Stepwise mutation of an antibody Fv against a cation transport ATPase

The target is a cation transport ATPase from Alcanivoracaceae, possibly a single domain of it: MEKITVKALKKRHAEHILLRSVTLSVCTVQVQLEGTLYWVVDEQGRVMRFNGPEHANNQLAFLPTDSASLVHQSAHAEMVGQPDGEVAPLDVPYNWRTNS

The starting Fv, numbered sequentially along its heavy (H:) and light (L:) chains, is: VH: QVQLVQSGAEVKKPGASVKVSCKAFGYTFTDYLIHWVRQAPGQGLEWVGWIGPKSGKTNYAQKFQGRVTMTRDTSISTAYMELSRLRSDDTAVYYCARDSGRGPILDIWGQGTMVTVSS VL: DIQMTQSPSSVSASVGDRVTIACRASESISSYLNWYQQRPGKAPQLLIYAASYLQSGVPSRFSGSGSGTDFTLTINSLQPEDFATYYCQQFGTKPYTFGGGTKLEIK

The two are predicted to dock like this:
């Protein structure tokens, strides 16, 4: 997967933003730019961790997008009698807000 | 029911143009890119390009640059692909497909539109 | 451009067999590979996305694995409806390229 720094995003326009809920309090971000999906990384190339979807939106509010979604861990893995590990992530529309 | 429904088969002469439509049902049309992929008879799949329905932004494979135009009408949830200056080697089934928003993971495909170019 | 090489180009198998289809990328694409099934006369259908995730509605006898340059699609206990052509597709870098296909035929 391609990587892009926050600085490199400053003059871009995304087709889609994926907010990936890793834990209840941790979120990572992917952006679709010119049809290609990128991880949002710091200057050392490490995938940035945000304190939830709202924190991620606030930190990246300069970035316009056509759409966004929240991808979070399926609750199915916690249910009694469910198969392990192969449950697909669930996508929920997310209302991405920009400063401008 | 999420689906993409394409216009019917076309027969064209060399040098003509064709415009194929792709109507979306069951989801928010402007949230996802629409890709176009073609398949010549007995051959594999070839990516033509995509359109972002909200912005109208397009991206074409270099092979088709200058001959393909992708447009959309958001009021009727429809994407279009027009290919001009047709040649016999443009004979193919043309598919539209929805980008899942997780990169070009093409999760919903139209039924295909056969375009035949013959003298 | 990233070239996708599928092998074998065709395979004959019987109902109930286990079949493995390979796809190799000319450079690393991490896990950004999809598998599609195309039955004769039909549009392709997504089977596996991002190397290993099963698309909704796809039977569990299908599975995908691999990362980097080498990927496999495995079909356990083949059913009559599984006789089709299978395509891999990379989405790590534009242009998005497909493998040449593997035709799975009944023996």
């Amino acid at each position: 997967m391609e990587k892009i720094t926050v600085k490199a995003l400053k003059k871009r326009h995304a087709e889609h933003i994926l907010l990936r809920s890793v834990t209840l309090s941790v979120c990572t971000v992917q952006v679709q730019l010119e049809g290609t999906l990128y991880w949002v990384v710091d200057e050392q190339g490490r995938v940035m961790r945000f304190n939830g979807p709202e924190h991620a939106n606030n930190q990246l509010a300069f970035l316009p997008t056509d759409s966004a979604s929240l991808v979070h861990q399926s609750a199915h893995a916690e249910m009694v009698g469910q198969p392990d590990g192969e449950v697909a992530p669930l996508d929920v529309p997310y209302n991405w807000r920009t400063n401008s | 029911q999420v689906q993409l429904v394409q216009s019917g088969a076309e027969v064209k002469k060399p040098g003509a143009s064709v415009k194929v439509s792709c109507k979306a049902f069951g989801y928010t049309f402007t949230d996802y890119l629409i890709h176009w992929v073609r398949q010549a008879p007995g051959q594999g799949l070839e990516w033509v390009g995509w359109i972002g329905p909200k912005s109208g932004k397009t991206n074409y494979a270099q092979k088709f640059q200058g001959r393909v135009t992708m447009t959309r009408d958001t009021s009727i949830s429809t994407a279009y692909m027009e290919l001009s200056r047709l040649r016999s080697d443009d004979t193919a089934v043309y598919y539209c497909a929805r980008d899942s928003g997780r990169g070009p993971i093409l999760d919903i495909w139209g039924q295909g539109t056969m375009v035949t170019v013959s003298s | 451009d990233i070239q996708m090489t599928q092998s074998p180009s065709s395979v004959s198998a019987s109902v109930g067999d286990r079949v493995t289809i390979a796809c190799r990328a000319s450079e690393s694409i991490s896990s950004y590979l999809n598998w599609y099934q195309q039955r004769p006369g039909k549009a392709p259908q997504l089977l596996i996305y991002a190397a290993s995730y099963l698309q909704s509605g796809v039977p569990s006898r299908f599975s995908g694995s691999g990362s980097g340059t080498d990927f496999t699609l495995t079909i356990n206990s083949l059913q009559p409806e599984d006789f089709a052509t299978y395509y891999c597709q990379q989405f790590g870098t534009k242009p998005y390229t497909f493998g040449g296909g593997t035709k799975l035929e009944i023996k």

Every structure and binding outcome here comes from a computed prediction, not a measurement.

Step 1 makes the mutation H:R102I in CDR-H3, and as a result predicted affinity toward the target is lost. A long, positive side chain becomes a branched hydrophobic one. Neither the starting Fv nor the variant is placed reliably on the target, so contacts cannot explain the loss. The starting Fv remains the working design.

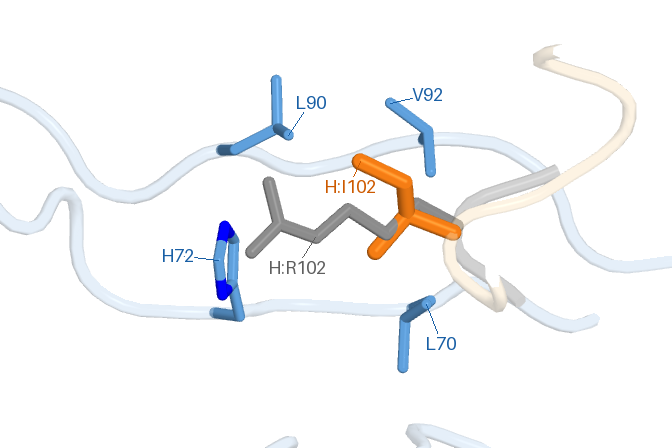
H:R102I with target Leu70, His72, Leu90 and Val92, the old binder overlaid on the new pose; close-ups show the old side chain in gray, the new one in orange and target residues in blue. The close-ups each come from a single predicted structure, whose polar contacts are dashed; the discussion ignores those that don't recur across predictions.

Step 2 pairs H:S55A in CDR-H2 with L:G92H in CDR-L3. In terms of predicted binding, this is a move backward, and it is dropped. One mutation removes a hydroxyl and the other adds an imidazole ring, but the binding mode is still uncertain and neither can be blamed alone.

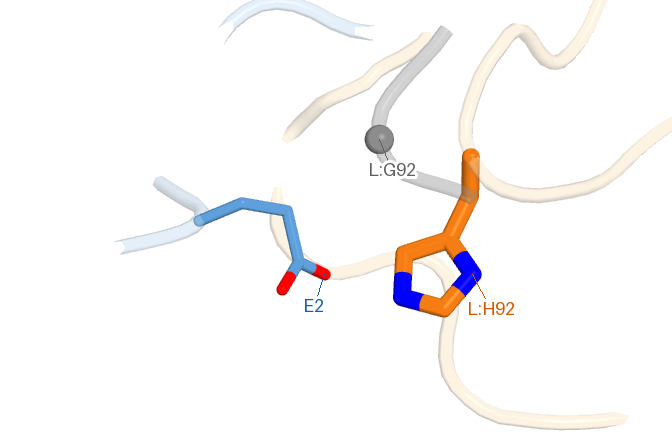
L:G92H with target Glu2.

Step 3 combines H:S55D with L:L54Y in CDR-L2. Summary for the pair: a predicted setback. The added carboxylate and aromatic ring bring no dependable interface to interpret, and both are discarded.

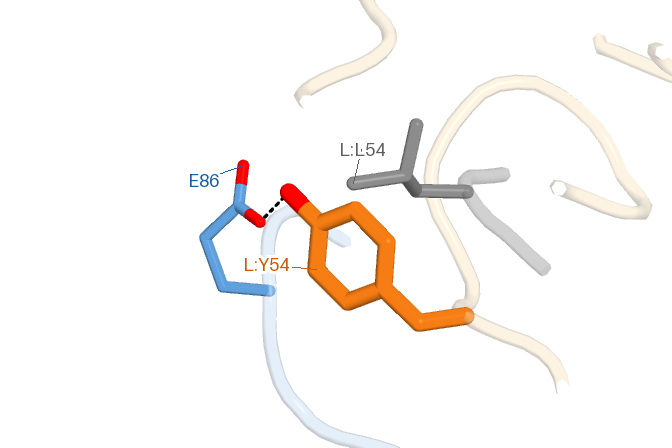
L:L54Y with target Glu86.

Step 4 makes H:W50Q in CDR-H2, and modelled affinity falls as a result. Trading an indole for an amide gives up a broad packing surface, though there are no trustworthy contacts to confirm this as the cause. H:Trp50 stays.

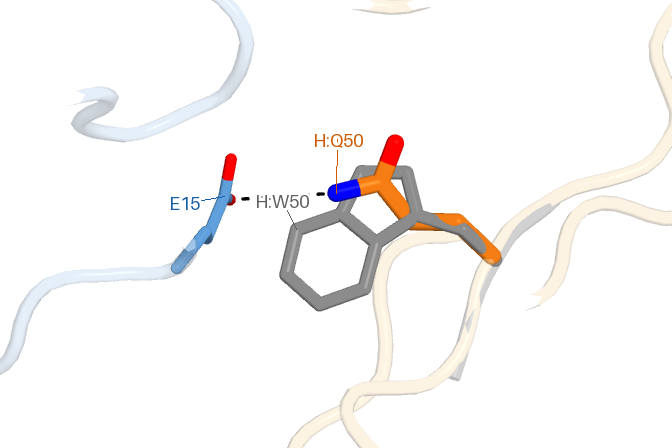
H:W50Q with target Glu15, the old binder overlaid on the new pose.

Step 5 tries H:S55G, which in terms of computed binding falls behind the working design. Glycine removes the side chain and loosens the backbone. This isolated change suggests that serine is useful here, although the unresolved complex cannot show why. H:Ser55 is retained.

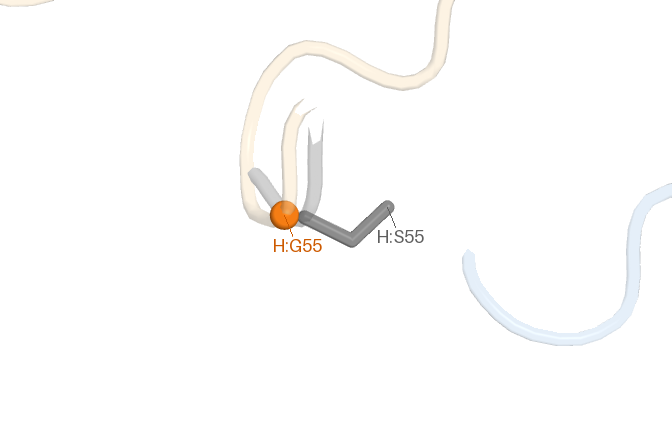
H:S55G, with the old binder overlaid on the new pose.

Step 6 joins H:G103V in CDR-H3 to L:S30I in CDR-L1, and the prediction amounts to a setback. Two small residues become branched and hydrophobic without settling the Fv on the target. Their effects cannot be separated, and neither is kept.

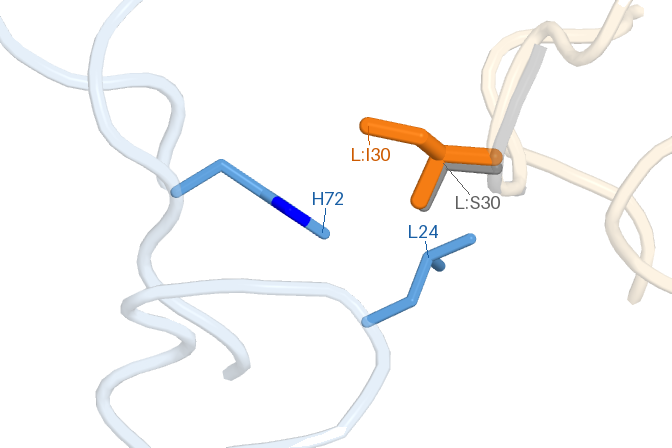
L:S30I with target Leu24 and His72, the old binder overlaid on the new pose.

Step 7 introduces L:T93D in CDR-L3, with the result that expected affinity drops. A negative charge replaces a neutral hydroxyl group, but the placement is too uncertain to reveal what it faces. The mutation is set aside.

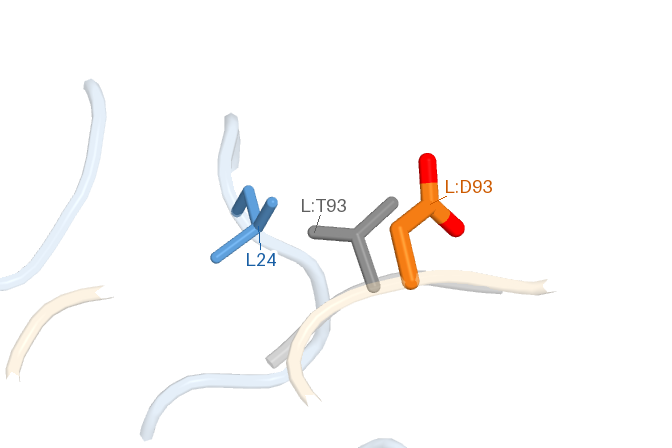
L:T93D with target Leu24, the old binder overlaid on the new pose.

Step 8 tests L:S30R, which for predicted binding is a move backward. The positive charge in CDR-L1 yields no well-defined complex and so no structural explanation. The working design is still the starting Fv.

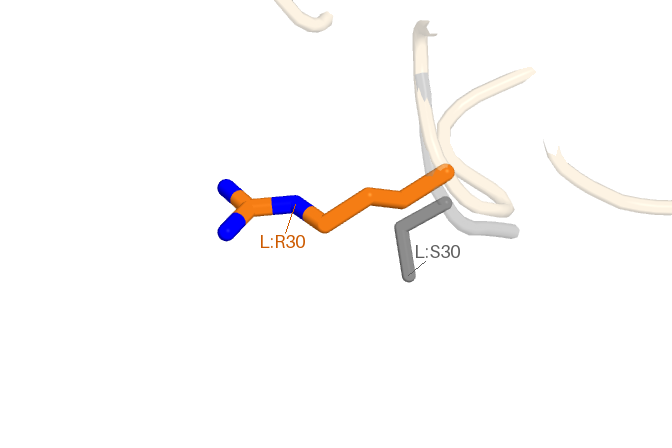
L:S30R, with the old binder overlaid on the new pose.

Step 9 makes L:G92K. Summary for this mutation: a predicted improvement. The Fv now takes up a credible position, with L:Lys92 just grazing target Glu2, Gly35, Thr36 and Leu37. Such light contact hardly explains the gain; lysine may restrain CDR-L3 or complement nearby acidic groups. L:G92K enters the working design.

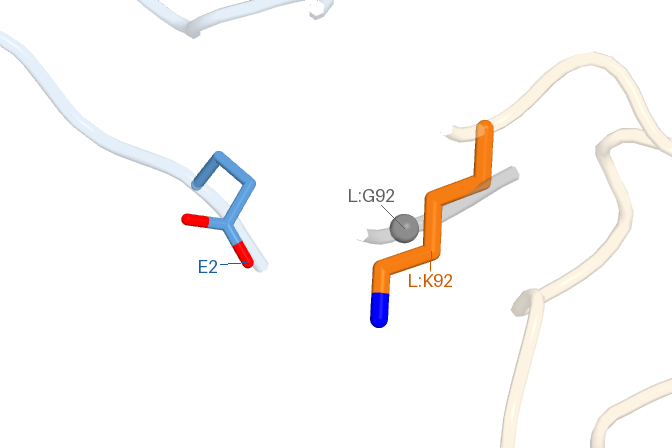
L:G92K with target Glu2.

Step 10 introduces L:S52R in CDR-L2, and predicted affinity is essentially neither gained nor lost. The serine has no stable partner at this stage, whereas arginine forms a salt bridge with target Glu86. The bridge may only repay the cost of desolvating the charges and fixing a flexible side chain. L:Ser52 stays.

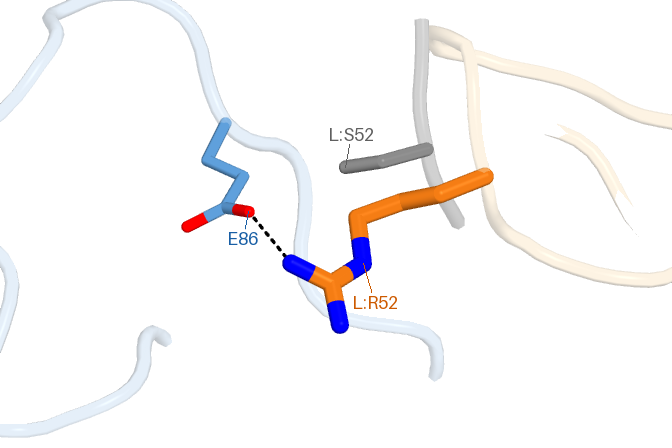
L:S52R with target Glu86.

Step 11 combines H:K57R in CDR-H2 with L:T93V. In terms of modelled binding, the pair improves on the working design. H:Lys57 simply rests against target His13, while arginine hydrogen-bonds to that residue's backbone and forms salt bridges with target Glu15 and Glu34. Valine, lacking a hydroxyl, gives up the hydrogen bond from L:Thr93 to target Thr36.

The Fv also shifts. H:Asp31, H:Leu33 and H:Trp50 gain packing against target Ser67, Glu15 and Glu34, respectively. Backbone hydrogen bonds from H:Ser55 to target Asp66 and from H:Gly101 to target Ser69 disappear, as does the contact of L:Tyr53 with target Ala88. Arginine's broad guanidinium group, able to engage several partners in an acidic patch, is a plausible source of the gain, but it is not tested alone. Both mutations carry forward.

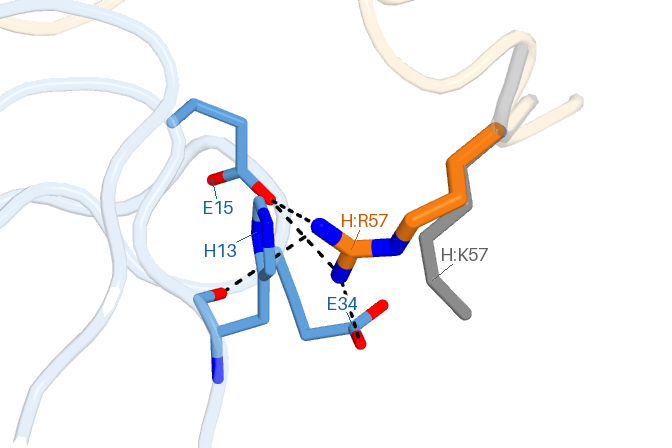
H:K57R with target His13, Glu15 and Glu34, the old binder overlaid on the new pose.

Step 12 tries H:L33Y in CDR-H1, and the verdict is a large predicted setback. Leucine lies against target Glu15, whereas with tyrosine the Fv no longer has a reliable placement. The ring is probably too bulky for this space, and the mutation is rejected.

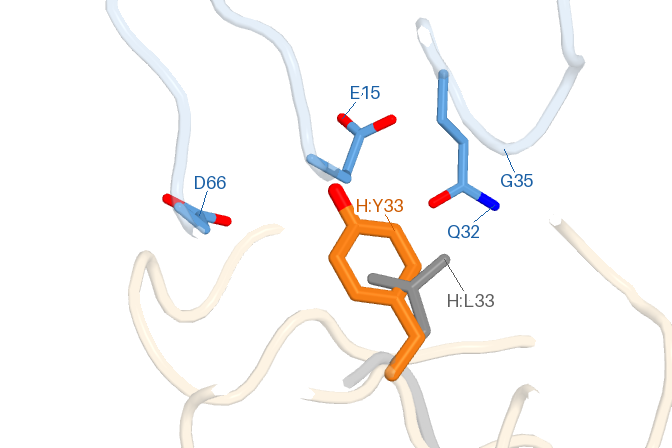
H:L33Y with target Glu15, Gln32, Gly35 and Asp66, the variant overlaid on the earlier design's pose.

Step 13 makes H:R102L and L:V93N, and as a result computed affinity is gained. H:Arg102 contacts target Leu18 and forms a salt bridge with target Asp91; leucine instead sits against target Val71, Pro89 and Asp91, a partly nonpolar surface suited to an aliphatic side chain. L:Asn93 restores the hydrogen bond to target Thr36 through a polar side chain.

The Fv moves again, recovering the backbone hydrogen bonds of H:Ser55 and H:Gly101. H:Asp31 trades packing against target Ser67 for target Pro93, and H:Trp50 loses its packing against target Glu34 and Gly35. Either mutation, or the repositioning, could account for the gain. Both join the working design.

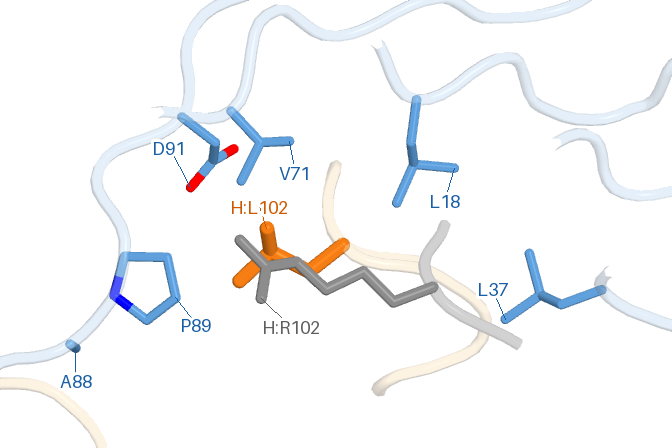
H:R102L with target Leu18, Leu37, Val71, Ala88, Pro89 and Asp91.

Step 14 tests H:L33N, which in terms of predicted binding falls far behind the working design. Leucine now only brushes target Glu15, His16, Gln32 and Asp66, and asparagine brushes target Glu15 and Ser67. H:Ser55 loses its backbone hydrogen bond to target Asp66, while H:Arg57 gains packing there. New hydrogen bonds link H:Asn59 to target Glu15 and L:Tyr96 to target Gln32.

These exchanges do not readily explain so large a loss. Taken with the tyrosine result, it suggests that the position needs both the size and the nonpolar character of leucine, which is kept.

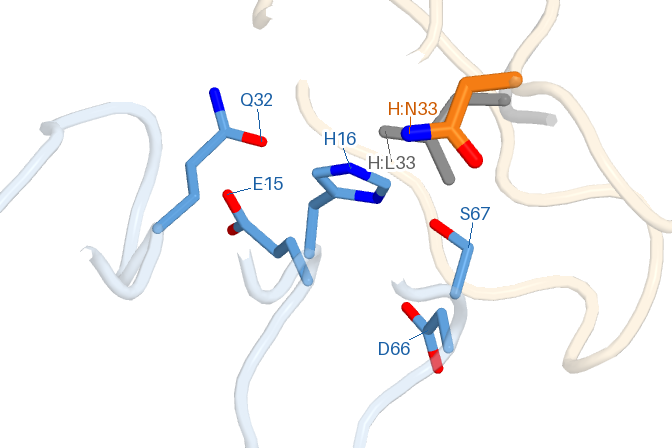
H:L33N with target Glu15, His16, Gln32, Asp66 and Ser67.

Step 15 introduces H:P53I in CDR-H2. Summary for this mutation: a large predicted improvement. Proline makes no lasting contact, and isoleucine only skims target Asp66. Elsewhere, H:Leu33 settles against target Asp66 and H:Asp31 loses its packing against target Pro93. Direct contact seems too slight to be the cause, so removing proline's backbone constraint may let the neighboring loops fit better. The mutation carries forward.

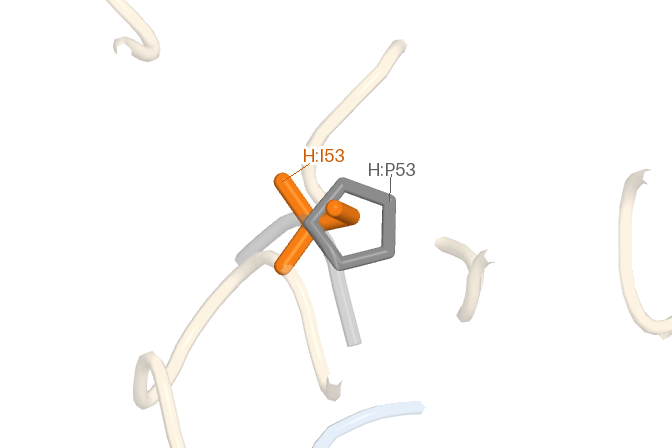
H:P53I, with no target residue near enough to draw.

Step 16 makes H:G52D next door, and as a result modelled affinity drops sharply. Glycine lies just within reach of target Asp66, and with aspartate the binding mode becomes uncertain. Crowding and repulsion between the carboxylates are both plausible reasons. H:Gly52 stays.

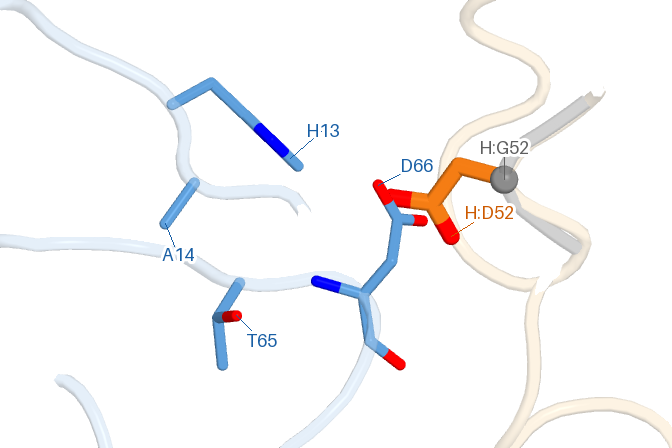
H:G52D with target His13, Ala14, Thr65 and Asp66, the variant overlaid on the earlier design's pose.

Step 17 tries the reversion L:K92G, which for expected binding is a move backward. Both residues make only glancing contact with target Gly35 and Thr36, but with glycine, L:Tyr96 loses its packing against target Gly35. This fits an indirect role for lysine in shaping CDR-L3, and L:Lys92 is retained.

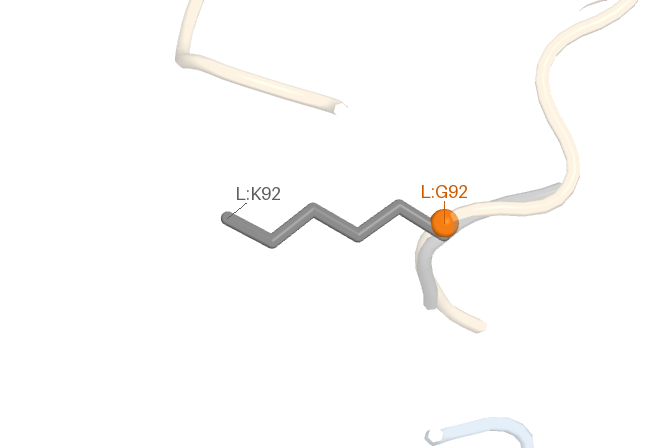
L:K92G, with no target residue near enough to draw.

Step 18 tests H:Y32H in CDR-H1, and the prediction amounts to a neutral change. Tyrosine lightly touches target Asp66 and Pro93, while the smaller histidine has no persistent partner. Those marginal contacts appear to contribute little, and the working design keeps H:Tyr32.

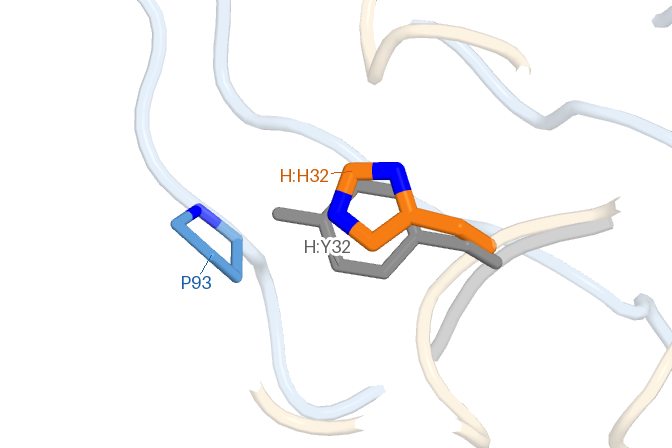
H:Y32H with target Pro93.

The best design overall comes from step 15 and carries H:P53I, H:K57R, H:R102L, L:G92K and L:T93N. It has a confidently modelled interface and is predicted to bind far better than the starting Fv. Its sequence is: VH: QVQLVQSGAEVKKPGASVKVSCKAFGYTFTDYLIHWVRQAPGQGLEWVGWIGIKSGRTNYAQKFQGRVTMTRDTSISTAYMELSRLRSDDTAVYYCARDSGLGPILDIWGQGTMVTVSS VL: DIQMTQSPSSVSASVGDRVTIACRASESISSYLNWYQQRPGKAPQLLIYAASYLQSGVPSRFSGSGSGTDFTLTINSLQPEDFATYYCQQFKNKPYTFGGGTKLEIK

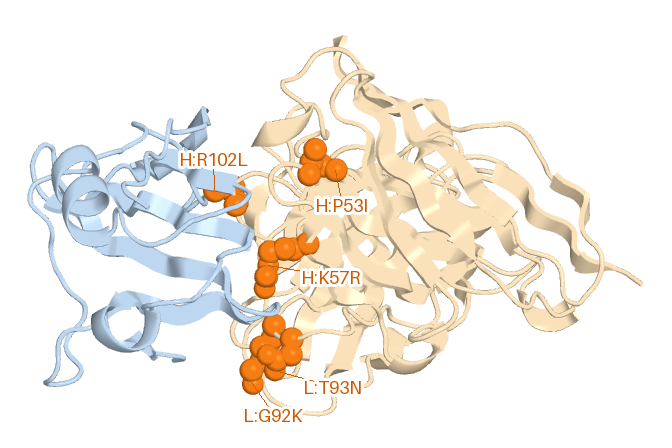
The whole final complex, with the target in pale blue, the binder in pale orange and the side chains that differ from the start as orange spheres.

Against this target, the predictions favor positive side chains around target Glu34, which forms salt bridges with H:Arg57 and L:Lys94 and a hydrogen bond with H:Asn59. They favor aliphatic or aromatic groups on the less polar surfaces: H:Leu102 against target Val71, L:Tyr53 along target Val87, Ala88 and Pro89, and L:Tyr32 against target Leu37. Short polar side chains supply hydrogen bonds, from H:Ser55, H:Asp99, L:Ser52 and L:Asn93 to target Asp66, His16, Glu86 and Thr36, respectively. Backbone hydrogen bonds tie H:Asp31 and H:Gly101 to target Ser67 and Ser69. The preferences for H:Arg57, H:Leu102 and L:Asn93 rest on paired mutations and are therefore less certain.

The clearest predicted preferences lie near target Glu15 and Asp66, and call for the medium-sized hydrophobic H:Leu33, the tiny H:Gly52, and H:Ile53 in place of proline. In CDR-L3, L:Lys92 is favored over glycine despite its faint contacts. The predictions argue against replacing H:Leu33 with a bulky ring or a small polar group, and against replacing H:Gly52 with an acid beside target Asp66. They give no clear reward for adding a salt bridge to target Glu86.